Biochemist: The target is bacterial archease: MDKQEQTQPSPDTAARPATAHAAVQPRWEHFEHKADIGVRGIGPSIESAFEQAALALVAVCTDPARVRPVVQVELQCAAPTPELLLVEWLNALIFEMATRKMLFSRFSVQIDDQKLRATVWGEPIDVARHEPAVEVKGATYAELVVQRAADGAWVAQCVVDV

The starting minibinder is: MSEAVREAEEFLEEFRKEADEFLEEFGPDEEAEDAFHRLIEDARRRFLEIFEKSSDEDREEFRKLYAELREMIAEFYRKRR

Computed backbone of the complex, before any changes:
Amino acid sequence: MDKQEQTQPSPDTAARPATAHAAVQPRWEHFEHKADIGVRGIGPSIESAFEQAALALVAVCTDPARVRPVVQVELQCAAPTPELLLVEWLNALIFEMATRKMLFSRFSVQIDDQKLRATVWGEPIDVARHEPAVEVKGATYAELVVQRAADGAWVAQCVVDV
Amino acid sequence: MSEAVREAEEFLEEFRKEADEFLEEFGPDEEAEDAFHRLIEDARRRFLEIFEKSSDEDREEFRKLYAELREMIAEFYRKRR
């Protein structure tokens, strides 16, 4: 008998539908929206969802797994609501990728009230390795959501113009 | 200064006037908010289009101009509240 009572549920103590935030795995998705594309980040925190939304954005342009996270860039933005902050975040990334001619694949986001600070990592665009597809022209206010879902996961999404 | 930089500076002046006029004419109701968001979306798109005409020598200046655009947008968000 091991005292370290395993956390596995026993059949006799049937679990209730408790949402466990620590079990939420960060992930990103795309969704269809007319001629454009929706980007969605999902995570255990608002910061994680914003990081995943950025991965979803980059995934419109390239396979993020092909982008080496070797050059670091710092950026900041601010907005009065989480929804507006997401739009500012994604548009800041779009501009940084355009002006630096870089792609990014790793993101560390901190949100304090109405301010976002981020460190992002990537590398200069390499056409052969990255096989870039389309350029994103902007993140929009369409389908804009930043909220905590019933299962405790944070969702951050909007439509981006291609 | 390059032609693209001059065009971006002129655009920023135009955008400020358009946004200020919008804020003076329309309150923060829901229909006006959609129009305001489209104004900002259009501004970002037009700024990027001007930027695409620029050369590598202009990149640092365009970062400064974009920071100005972002500050204008932040100011307009605050004025809508």

Structural biologist: All structures and outcomes here are computed predictions, and real binding may differ.

Biochemist: What does I40M/R63Y/Y66V/Y77N do to the binder?

Structural biologist: It ranks far worse than the start. On binder helix 3, Y77 lies against target A79, P80 and L84 and hydrogen-bonds to E88 and Y141, whereas the smaller N77 only grazes the surface. M40 loses target Y141, V66 loses a hydrogen bond to target N91, and Y63 has no steady partner. The binder shifts, with no single replacement clearly responsible.

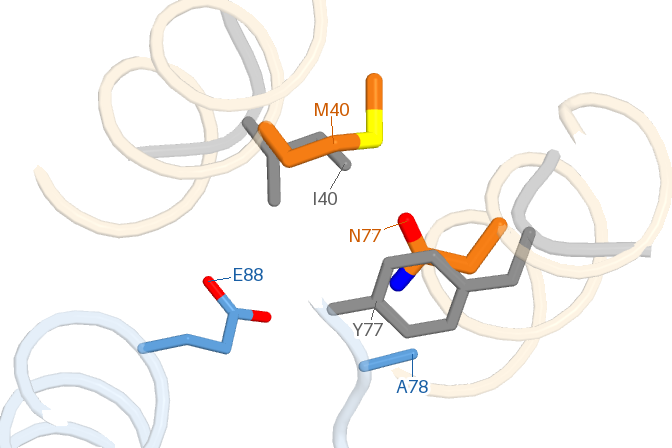
Y77N and I40M near target A78 and E88, with the old binder overlaid on the new pose, old side chains gray, new ones orange and target residues blue. Throughout, dashed lines are the polar contacts of just the one model drawn; only those that persist from model to model count as bonds in the text.

Biochemist: Back on the starting design, what about L48Y/D56Q/R59T/R63E?

Structural biologist: That is predicted to be deleterious. Y48 trades target F95 for A98 and E135, Q56 loses the salt bridge to target K101, and E63 sits near the like-charged target E96. T59 keeps target T99. Poorer charge pairing may contribute.

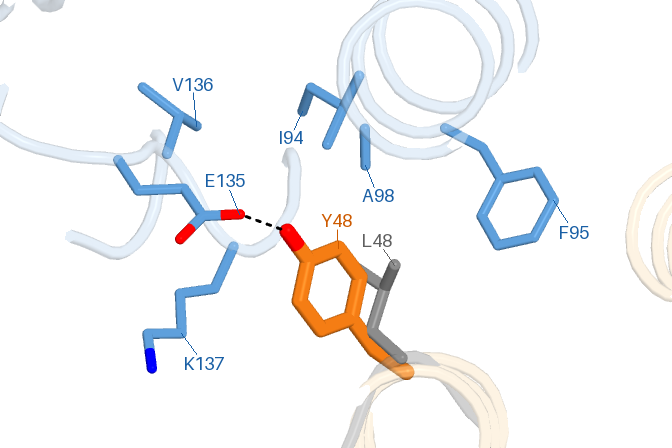
L48Y beside target F95, A98 and E135.

Biochemist: And I40Q alone, on helix 2?

Structural biologist: It ranks worse. Glutamine still touches target Y141 and adds a hydrogen bond to it, but binder R44 loses its own bond to that tyrosine. The new polar group may compete with an existing interaction.

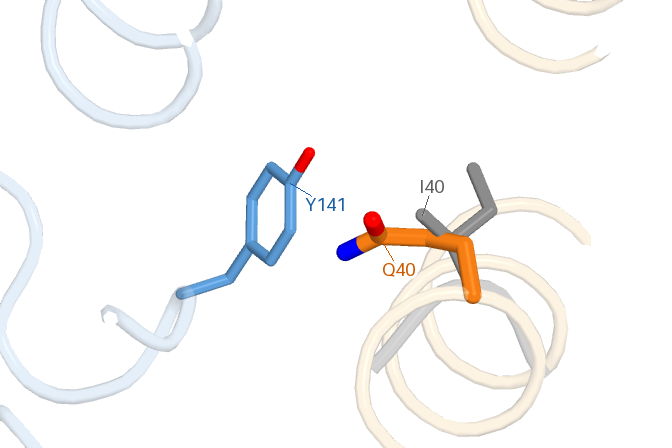
I40Q beside target Y141.

Biochemist: How does R44K fare?

Structural biologist: It is predicted to destabilize the complex greatly. R44 forms a salt bridge with target E88, rests against N91 and hydrogen-bonds to Y141. With lysine, the binder cannot be placed reliably. The charge is unchanged, so arginine's reach and branched hydrogen-bonding group probably matter.

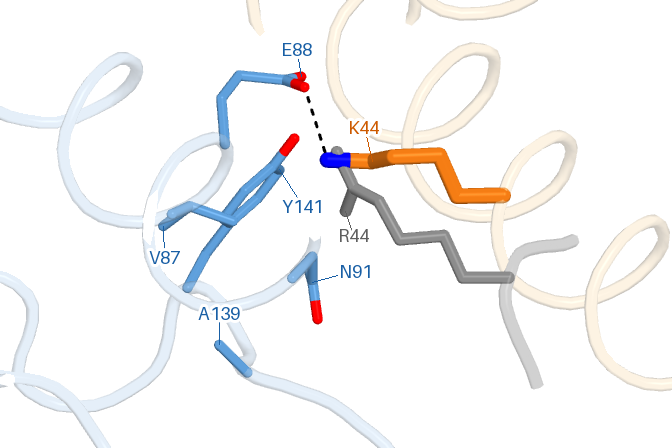
R44K among target E88, N91 and Y141.

Biochemist: What about E41K, one turn away?

Structural biologist: This replacement is computed to be unfavorable. E41 lies against target T140 and Y141 and hydrogen-bonds to the Y141 backbone. Lysine instead pairs with target D161, while binder I40 loses Y141. The new salt bridge apparently cannot compensate.

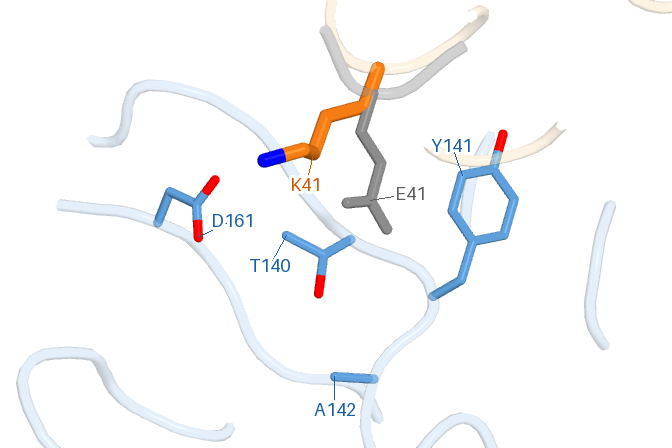
E41K near target T140, Y141 and D161.

Biochemist: And R44K/F47Y/D56G/R63L?

Structural biologist: It ranks far worse, with no dependable arrangement from which to read contacts. The original F47 meets target F95 and D56 pairs with target K101, but R44K alone does similar damage, so we learn little about those positions.

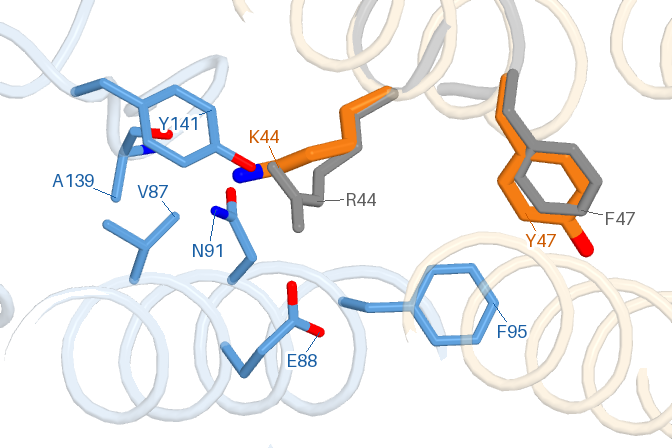
R44K and F47Y overlaid on the earlier pose, near target E88, F95 and Y141.

Biochemist: What happens with H37L/Y66V/R70W/Y77F?

Structural biologist: It is predicted to diminish binding sharply. L37 adds target L84, and W70 meets target N91, A92 and F95. However, binder positions 66 and 70 lose their hydrogen bonds to the target backbone, and F77 lacks the hydroxyl that bonds to target E88 and Y141. Extra nonpolar contact seems a poor exchange here.

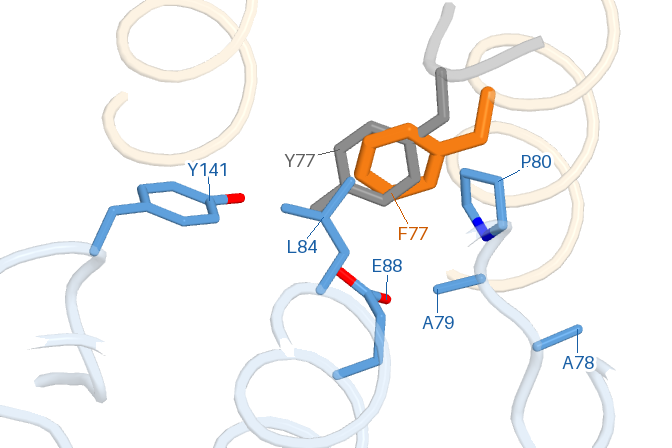
Y77F among target P80, E88 and Y141.

Biochemist: How about F47A/I73A/Y77I/R81K?

Structural biologist: This step is predicted to be strongly deleterious, and the binder's placement becomes uncertain. I73 and R81 have little contact to lose, so removing the aromatic rings at 47 and 77 is the likelier cause.

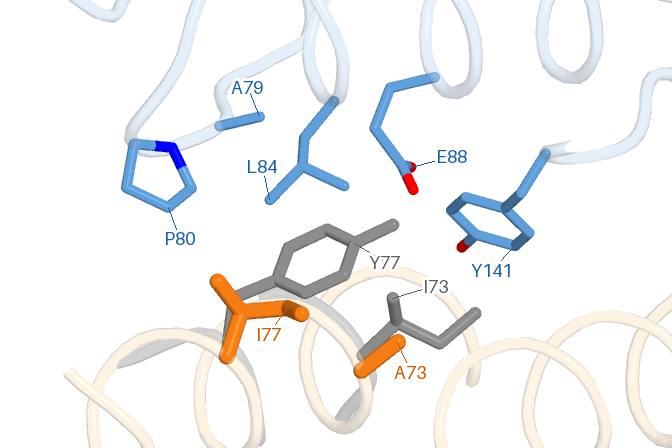
Y77I and I73A overlaid on the earlier pose, near target P80, L84 and E88.

Biochemist: And E41N/R44M/D56S/R81Y?

Structural biologist: It ranks far worse, again without reliable placement. Three charged side chains with polar partners on the target become neutral, which plausibly removes the binder's anchors. The start remains the best design so far.

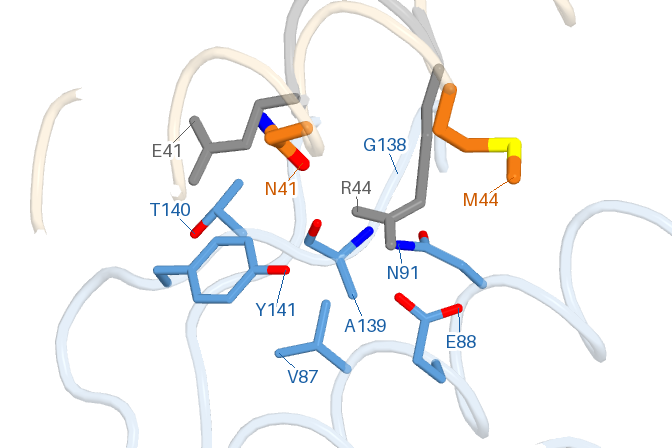
E41N and R44M near target E88, T140 and Y141.

Biochemist: What does A74F do, on helix 3?

Structural biologist: It is predicted to boost binding. Alanine has no steady contact, whereas phenylalanine reaches target A78, A79 and P80, a nonpolar patch that likely suits its ring. Elsewhere, binder R63 gains a salt bridge to target E96, and R59 leaves target T99. This becomes the best design so far.

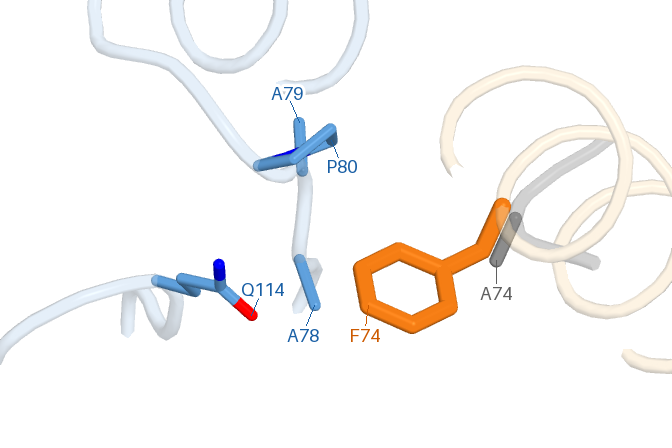
A74F beside target A78, A79 and P80.

Biochemist: With A74F carried forward, what about I40P/L48W/F51T/R78Y?

Structural biologist: That is computed to be highly unfavorable. W48 exchanges target F95 for A98, T51 gives up target A98 and T99, and Y78 loses a hydrogen bond to target Q114. P40 still meets target Y141, but proline may distort helix 2, and neighboring E41 loses its bond to the target backbone.

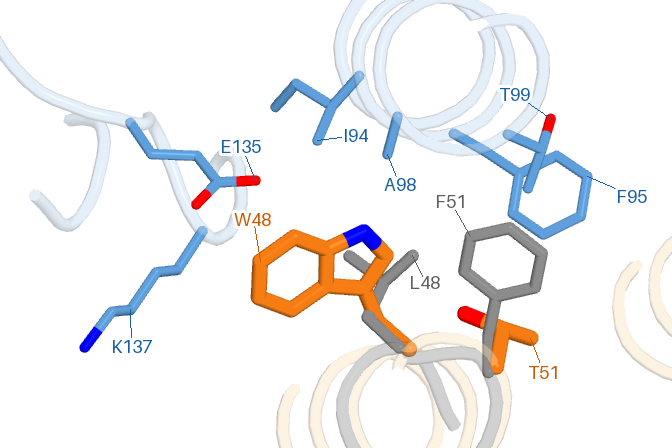
L48W and F51T near target F95, A98 and T99.

Biochemist: And R44E/F47Y/F51G/F62L?

Structural biologist: It ranks worse. E44 faces target E88 with like charge, Y47 and G51 only brush the target helix, and position 62 stays marginal. The contacts do not explain why this charge reversal costs less than R44K does in the starting design.

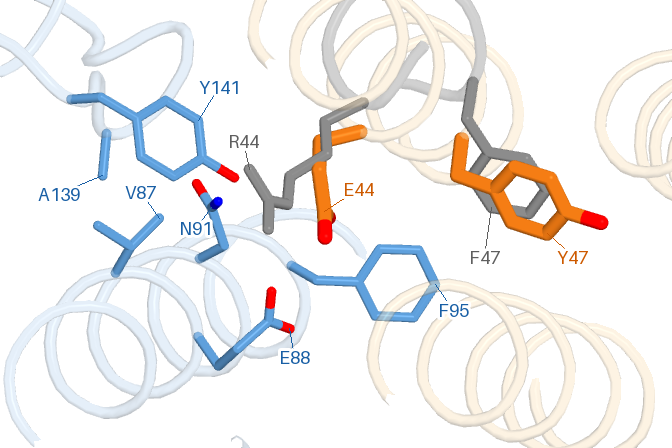
R44E and F47Y near target E88, N91 and F95.

Biochemist: What comes of H37V/R44N/L48W/Y66I?

Structural biologist: The combination is predicted to destabilize the complex severely. V37 keeps target Y141, I66 keeps target F95, and W48 spreads from target I94 to K137. Yet the short N44 loses arginine's salt bridge and hydrogen bond, and I66 cannot bond to the target N91 backbone. Those losses may outweigh tryptophan's broader contact.

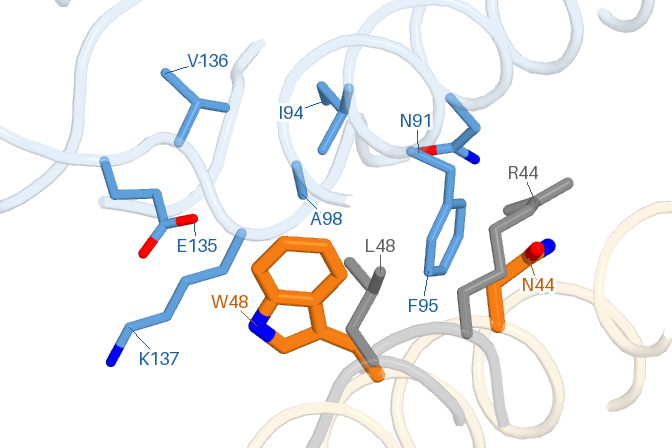
L48W and R44N near target N91, I94, F95 and K137.

Biochemist: How does E30P/L48F/F51L/Y77H compare?

Structural biologist: It ranks better and replaces the A74F design as the best so far. F48 keeps target F95 and adds I94, while L51 meets target F95 and T99. H77 gives up target A79 and E88 but retains P80, L84 and the hydrogen bond to Y141. P30 makes no steady contact. Swapping ring and leucine may fit the target helix better, though no replacement is isolated.

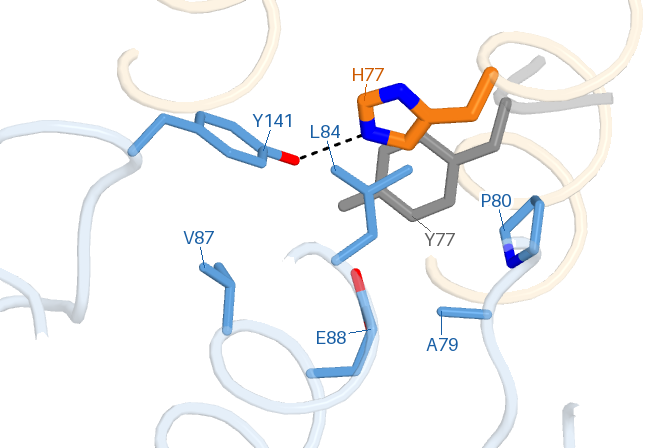
Y77H among target P80, L84, E88 and Y141.

Biochemist: From that design, what about H37F?

Structural biologist: It is predicted to be neutral. Either ring rests against target Y141, suggesting that histidine's polarity adds little there. H37 stays.

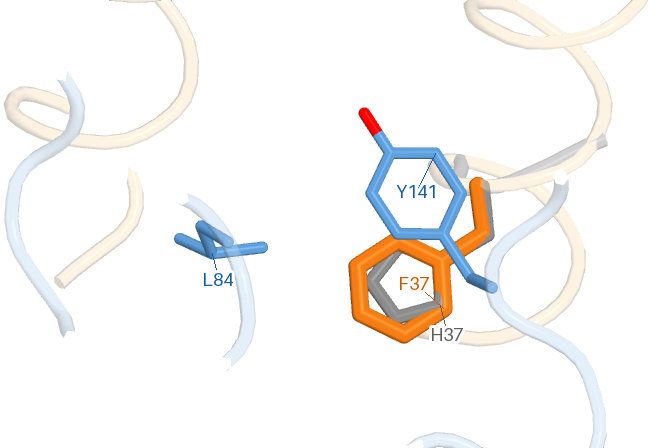
H37F near target L84 and Y141.

Biochemist: Which design is best overall?

Structural biologist: E30P/L48F/F51L/A74F/Y77H, which ranks better than the start and has a confidently predicted interface: MSEAVREAEEFLEEFRKEADEFLEEFGPDPEAEDAFHRLIEDARRRFFEILEKSSDEDREEFRKLYAELREMIFEFHRKRR

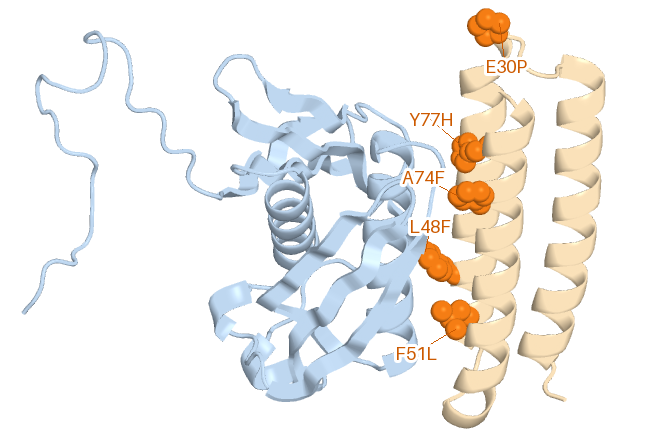
The final complex, with the target pale blue, the binder pale orange and side chains that differ from the start as orange spheres.

Biochemist: What does this target want from a binder?

Structural biologist: The predictions favor a polar anchor flanked by nonpolar contacts. Single replacements support arginine at binder position 44, linking target E88 and Y141, glutamate at 41 for the Y141 backbone, isoleucine at 40 against that tyrosine, and phenylalanine at 74 over target A78 to P80. Position 37 accepts histidine or phenylalanine.

Combined replacements suggest, less firmly, phenylalanine at 48 and leucine at 51 around target F95, tyrosine at 66 for the target N91 backbone, and a ring at 77 that can hydrogen-bond to target Y141. The predictions disfavor replacing R44, even with lysine, and trading established hydrogen bonds for nonpolar bulk. Tryptophan or tyrosine at 48 also warrants caution, since each appears only in combinations that rank worse.